Side-chain replacements in a minibinder against a bacterial integron gene cassette protein

The surface that the binder covers on its target, a bacterial integron gene cassette protein, is a stretch of β-strands flanked by loops, with nonpolar side chains lying among polar and charged ones. The binder, a 74-residue minibinder, lays two helices across it, joined by a loop. All structures here are computed, as is every judgement of whether binding rises, falls or holds; nothing is measured.

Target sequence: MRFKRATATEERLKRLARSIESLAGRDAAQIREAERMSALRGSAAAELHASCADFVGSVNRLLSKPLVELGPAEFLPASFRDPGNNVFQINFSGRMLHMEFRATDTLTSTDDFRIPYIIEGKIRCLNQQMLDQVLIPETLLFCCLESGGYTWLTFDPRIHRVTPFDREFLVVVMERLV

Starting binder sequence: RRRRRRERRERRVRRAMEYVEEMAESAEEQYEQAARASGGDGSGPPDARAFRSFLRFMRQILRQLERILRRLRQ

Co-folded model of the target and the binder:
């Protein structure tokens, strides 16, 4: 009994050690996945900014001077805030395109927008000359996972329309503001 | 009839004020967080000039909306 009890205790310690290692392994995997997602979100936000900067630069090159302004002027993957909001804005002549977005806690979706996303946001527009008229409805903004990376999509919940966030989207939005 | 039209206009103006306030708060938070991250080590906040211009514009809009709202409530 004494010899057998000592052996049984050693076996319990071995099982405990294996359980502790399994927990540590799961913790390490969770940390690596969180780091991967953080890096992916930062890269996606920098690409969104680059798309806005390219658009603004293209418009300004057609003007006699740079009348269209993008804020912030620079954005790197490390500039992405998590937790918290991130804001890009495009200003011209009393008009404003305001983009705000934040990391989701996990990969998520909603009843109305079923594509899984890792960043959610809103696009809002103002025209100083039309403040007492019907506001331009906000558009939702999502960074969605796809095979091999991500894609930026816009969503109009009123008509359930999904559109890529790209140069054409920005042209259409800017034309509404003029 | 006239009262219902006035009430709709008032609701629209209040919604516009909330919309503008939300955007301004978001931009203020972004600017303040960037300023804290810079820590005063010689790094300035990202493009503070654009955000200041944005916030000035939003405050001007809020004042305009407040005037409209006061007239509607008379």
């Amino acid at each position: 009994m004494r010899f057998k009890r000592a052996t049984a205790t050693e076996e319990r310690l071995k099982r405990l050690a294996r359980s502790i290692e399994s927990l540590a392994g799961r913790d390490a995997a969770q940390i690596r996945e969180a780091e991967r997602m953080s890096a992916l979100r930062g890269s996606a936000a920098a690409e969104l900014h680059a798309s806005c900067a390219d658009f603004v630069g293209s418009v300004n090159r057609l003007l006699s001077k740079p009348l269209v302004e993008l804020g912030p002027a620079e954005f790197l993957p490390a500039s992405f805030r998590d937790p918290g909001n991130n804001v890009f804005q495009i200003n011209f002549s009393g008009r404003m395109l305001h983009m705000e977005f934040r990391a989701t806690d996990t990969l998520t979706s909603t009843d109305d927008f079923r594509i899984p996303y890792i960043i959610e946001g809103k696009i809002r527009c103002l025209n100083q000359q039309m403040l007492d008229q019907v506001l331009i409805p906000e558009t939702l903004l999502f960074c969605c996972l796809e095979s091999g990376g991500y894609t930026w999509l816009t969503f109009d919940p009123r008509i359930h329309r999904v559109t890529p966030f790209d140069r054409e989207f920005l042209v259409v939005v800017m034309e509404r503001l003029v | 009839r006239r009262r219902r039209r006035r009430e709709r206009r008032e609701r629209r103006v209040r919604r516009a004020m909330e919309y503008v306030e939300e955007m301004a708060e978001s931009a203020e938070e972004q600017y303040e967080q960037a300023a804290r991250a810079s820590g005063g080590d010689g790094s300035g906040p990202p493009d503070a000039r654009a955000f200041r211009s944005f916030l000035r514009f939003m405050r001007q809009i809020l004042r305009q909306l407040e005037r409209i709202l006061r007239r509607l409530r008379q």

Each trial makes one replacement in the incumbent, the best design so far, and is compared with it. Replaced residues always belong to the binder.

1. Met23Phe alters a first-helix residue that rests against the target's His98, Arg124 and Leu126. The replacement renders the binder far less potent in predicted binding, and the starting design stays. No reliable bound arrangement emerges, so the new contacts are unknown. A rigid ring may not fit where flexible methionine does.

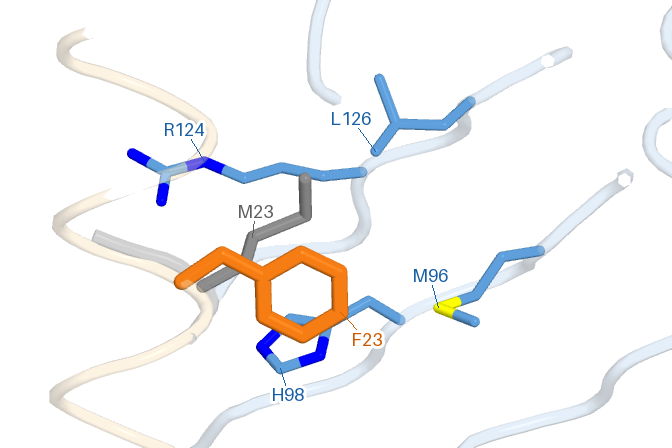
Met23Phe, overlaid on the earlier design's pose, with the old side chain gray, the new one orange and target residues Met96, His98, Arg124 and Leu126 blue. In every panel, a dashed line is a polar contact in that particular model; a bond that most other predictions lack is treated as absent in the text.

2. Met58Tyr changes a second-helix residue lying on the target's Met96. Computed scoring places it above the incumbent, and it is carried forward. Tyr58 keeps that contact, reaches the target's His98 and Leu126, and hydrogen-bonds to His98, although the binder's Asp47 and Phe51 lose hold of target Pro72. A ring tipped with a hydroxyl probably suits this partly polar patch.

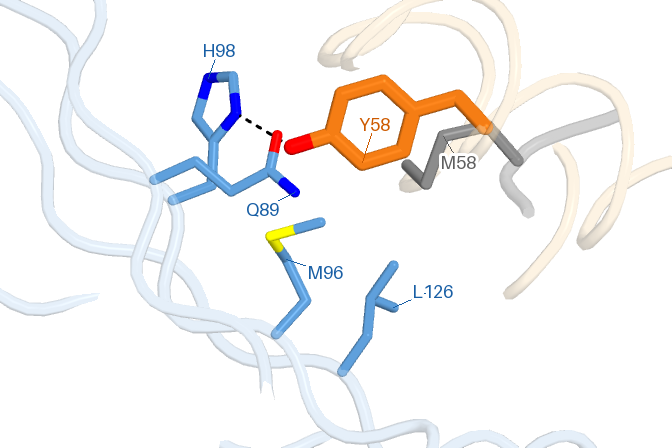
Met58Tyr with target residues Gln89, Met96, His98 and Leu126.

3. Phe54Arg replaces a second-helix ring that covers the target's Gly71, Val87 and Gln89. Its predicted effect is to reduce binding sharply, and Phe54 stays. The variant cannot be placed on the target with confidence. Arginine probably forfeits flat, nonpolar packing and brings a charge that is costly to bury.

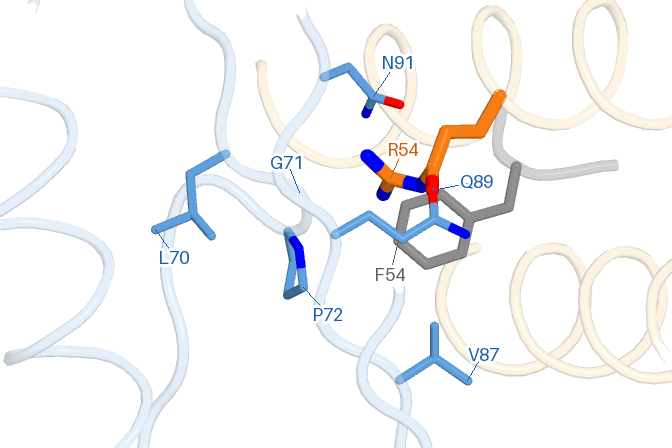
Phe54Arg with target residues Gly71, Pro72, Val87 and Gln89.

4. Tyr19Phe removes the hydroxyl from a first-helix residue that contacts the target's Arg124, Leu126 and Leu135 and hydrogen-bonds to the backbone of Ile136. With it applied, binding is expected to be reduced, so the incumbent stands. Phe19 retains only Leu135, and the binder's Tyr58 no longer packs against target His98. In this pose, the hydroxyl may help to seat the ring.

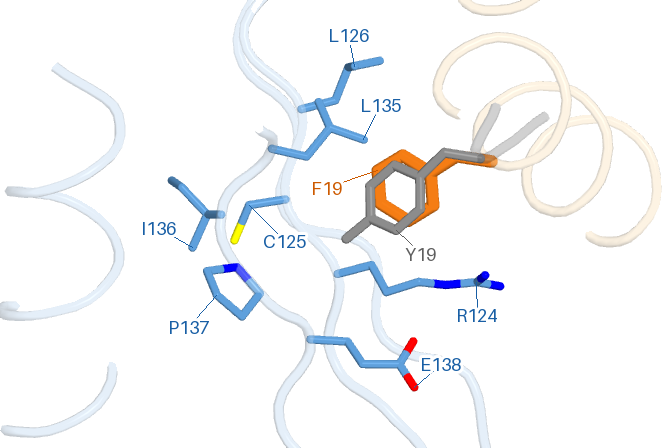
Tyr19Phe with target residues Arg124, Leu126, Leu135 and Ile136.

5. Ala34Gln lengthens a first-helix residue that only grazes the target's Arg81. It renders the binder neither more nor less potent in the prediction and is not kept. Gln34 merely brushes the target's Pro72, while contacts are gained and lost elsewhere. The position seems too peripheral to contribute much.

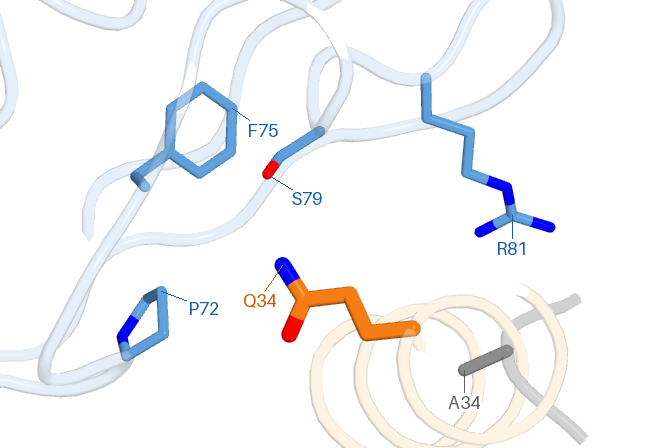
Ala34Gln with target residues Pro72, Phe75, Ser79 and Arg81.

6. Val13Pro falls in the first helix, where valine leans on the target's Asp132. The computed ranking puts it below the incumbent, and Val13 remains. No dependable model of the complex results. Proline lacks the backbone NH that a helix needs, so a distorted helix is a likely cause.

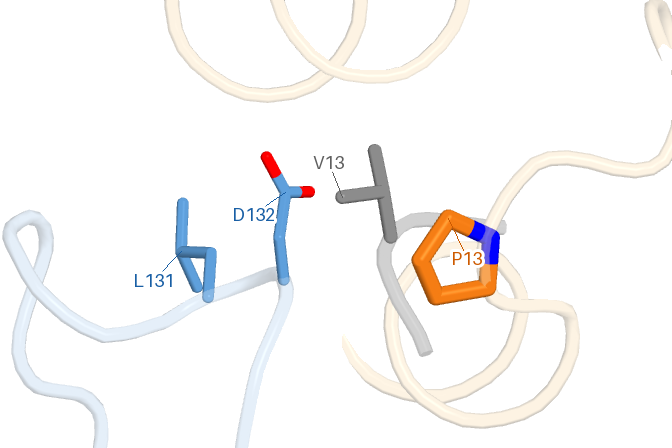
Val13Pro with target residues Leu131 and Asp132.

7. Gln33Trp enlarges a first-helix residue that lies against the target's Arg81. It is predicted to boost binding greatly and joins Tyr58 in the incumbent. Trp33 has the same partner, but its broad indole ring plausibly offers arginine a better surface, including a cation–π interaction. Elsewhere, the binder's Gln30 gains a hydrogen bond to the backbone of target Val87, and its Met23 and Pro46 reach target Met96 and Pro72, respectively.

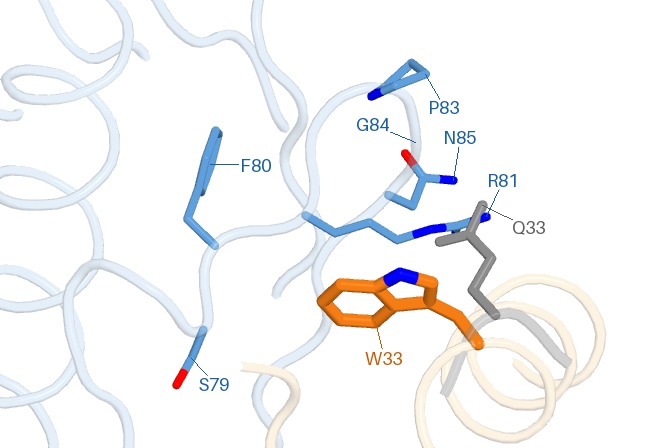
Gln33Trp with target residues Ser79, Phe80, Arg81 and Asn85.

8. Met23Phe is tried on the new incumbent, where the methionine touches the target's Met96, His98, Arg124 and Leu126. Modelled binding is again much reduced, and Met23 stays. Phe23 keeps only His98 and Arg124, while the binder's Ser26 and Gln30 lose hydrogen bonds to target Glu100 and Val87, respectively. Both trials at this position suggest that the ring fits poorly, here apparently displacing the helix.

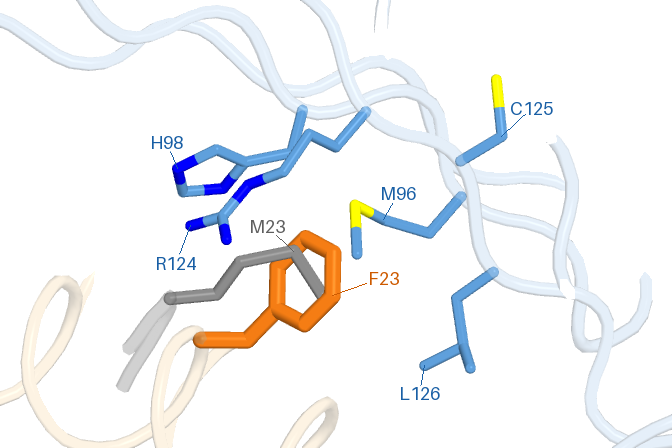
Met23Phe with target residues Met96, His98, Arg124 and Leu126.

9. Phe51Tyr adds a hydroxyl to a second-helix ring resting on the target's Pro72. Predicted potency is about the same, and the incumbent is unchanged. Tyr51 makes only light contact with the target's Pro72 and Val87, and its hydroxyl appears to find no partner.

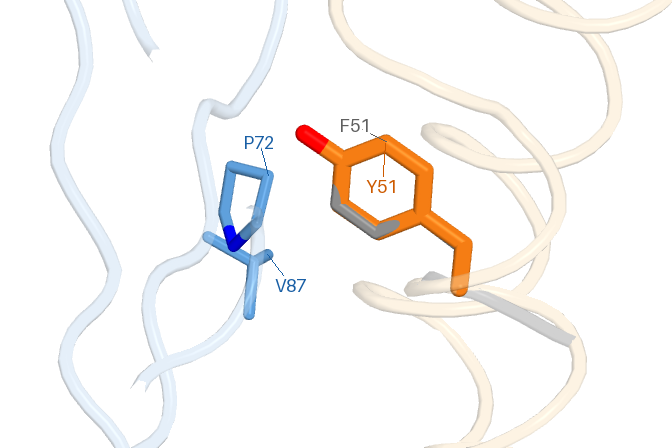
Phe51Tyr with target residues Pro72 and Val87.

10. Gln64Phe replaces a second-helix residue that hydrogen-bonds to the target's Gln128 and lies against Leu131. Computed scoring places it below the incumbent, and it is dropped. Phe64 cannot form that bond and only skims Leu131, so it seems to surrender a polar contact without useful burial in return.

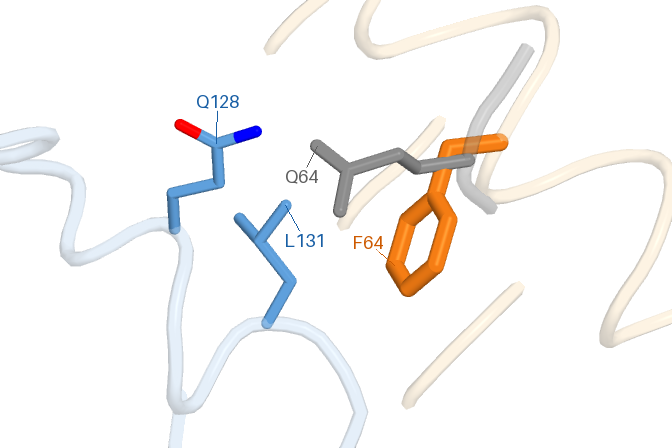
Gln64Phe with target residues Gln128 and Leu131.

11. Ser43Arg sits in the binder's loop, where serine scarcely reaches the target's Ala78. It leaves predicted binding much as it was and is not adopted. Arg43 has no lasting contact with the target and probably points into solvent.

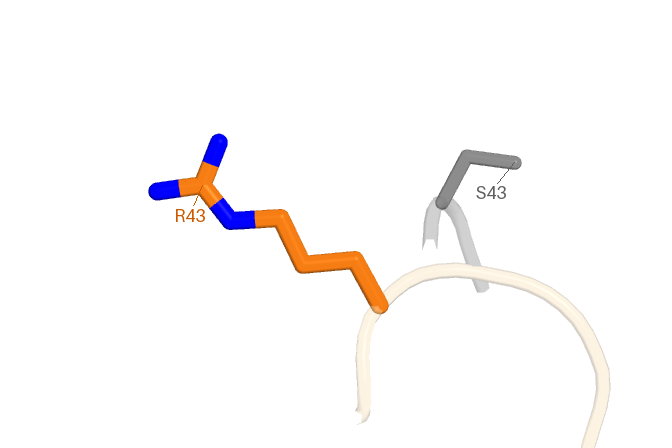
Ser43Arg, with no target residue close enough to be drawn.

12. Pro46Tyr changes a loop residue nestled against the target's Pro72, Phe75 and Ser79. With it applied, binding is expected to weaken, so Pro46 stays. Of these partners, Tyr46 keeps only Ser79. The compact proline probably fits this nook better and may also stiffen the loop.

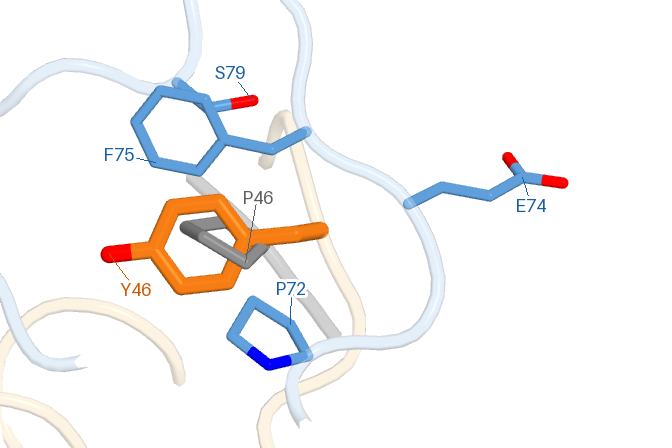
Pro46Tyr with target residues Pro72, Phe75 and Ser79.

13. Leu65Glu puts a charge on the second helix, where leucine meets the target's Leu131. It renders the binder far less potent in the computed comparison and is discarded. Glu65 still touches Leu131, so the contacts alone do not explain a loss of this size. A carboxylate is probably ill suited to that nonpolar neighbour and may also disturb packing between the binder's helices.

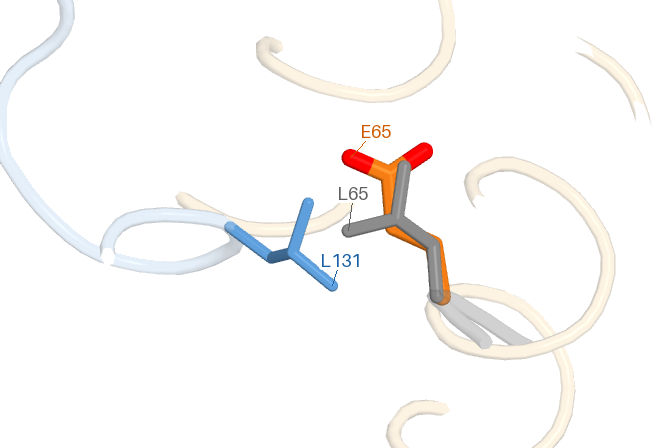
Leu65Glu with target residue Leu131.

14. Val20Ile slightly enlarges a first-helix residue in contact with the target's Leu126. The prediction places it level with the incumbent, which stands. Ile20 only brushes the target's Leu126 and Ile136, and the binder's Met23 loses Leu126. The added carbon seems to bring no closer fit.

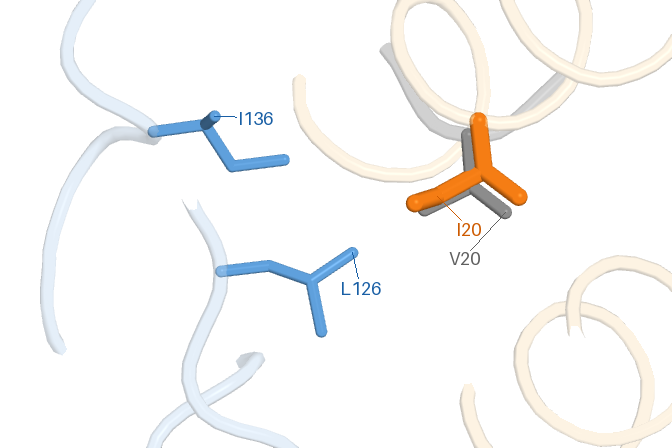
Val20Ile with target residues Leu126 and Ile136.

15. Gln60Leu makes nonpolar a second-helix residue at the fringe of the target's Gln128. Modelled binding is essentially unchanged, and Gln60 is retained. Leu60 makes the same glancing contact, presumably too slight for its chemistry to matter.

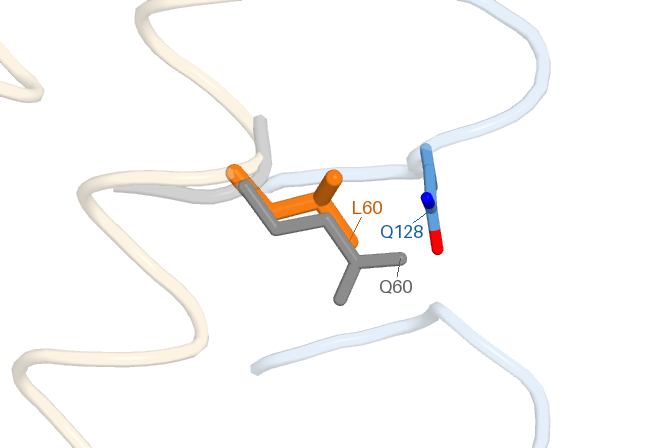
Gln60Leu with target residue Gln128.

16. Tyr19Phe is repeated, now with Trp33 present and the tyrosine lying against the target's Arg124 and Leu135. Binding is predicted to be maintained, and the incumbent stays. Phe19 preserves both contacts. Unlike in trial 4, the tyrosine has no hydrogen bond to target Ile136 to lose, which suggests that the hydroxyl matters only when the pose gives it a partner.

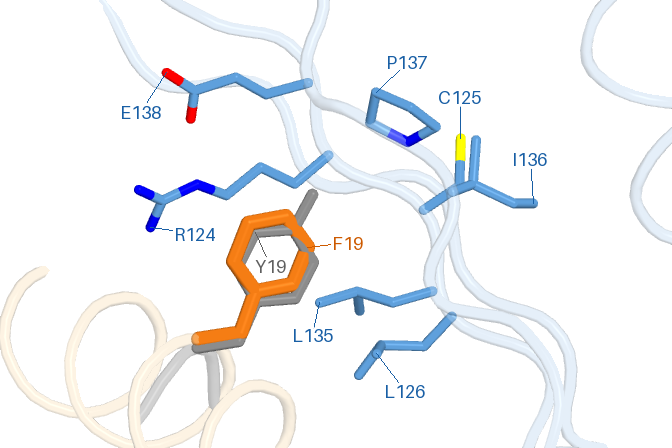
Tyr19Phe with target residues Arg124, Leu126, Leu135 and Ile136.

17. Phe57Met replaces a second-helix ring lying on the target's Met96. It renders the binder more potent in predicted binding and is carried forward. Met57 itself only grazes the target's Gln89 and Asn91, so its own contacts do not explain the gain. The binder's Ile61 now reaches target Met96 as Met23 leaves it, and Arg12 meets target Gln133. The slimmer side chain may let the helices settle better.

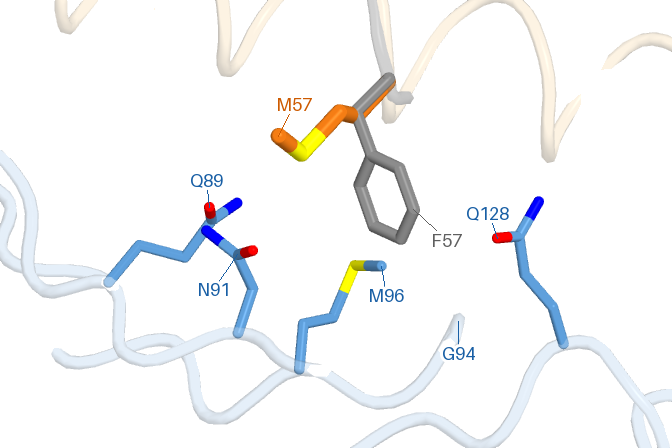
Phe57Met with target residues Gln89, Asn91 and Met96.

The best design overall carries Gln33Trp, Phe57Met and Met58Tyr. Its predicted binding is far better than that of the starting design, and its interface is modelled with confidence.

Final binder sequence: RRRRRRERRERRVRRAMEYVEEMAESAEEQYEWAARASGGDGSGPPDARAFRSFLRMYRQILRQLERILRRLRQ

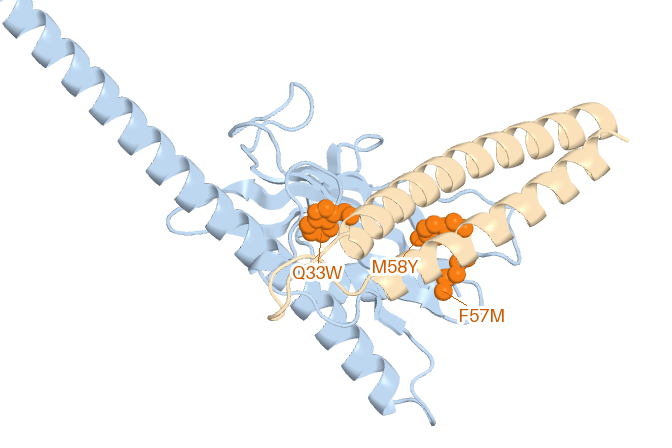
The final complex, with the target pale blue, the binder pale orange and the side chains that differ from the start as orange spheres.

Over the target's strands, the predictions favor flexible methionine at binder position 23, against His98, Arg124 and Leu126; phenylalanine at 54, over Gly71, Val87 and Gln89; and tyrosine at 58, covering Met96 and hydrogen-bonding to Gln89 and His98. Position 57 does better with methionine than with phenylalanine. On the flanks, they favor tryptophan at 33 against target Arg81, proline at 46 against Pro72 and Phe75, glutamine at 64 to bond with Gln128, and leucine at 65 against Leu131. At 19, against target Arg124 and Leu135, tyrosine is the safer ring. The binder's Glu22, Ser26, Glu29 and Gln30 add polar links in the model, though no trial tests them.

The predictions disfavor charge at binder positions 54 and 65, phenylalanine at 23 and 64, tyrosine at 46, and proline within the helix at 13. The replacements tried at 20, 34, 43, 51 and 60, all of which leave the new side chain with little or no target contact, make little computed difference.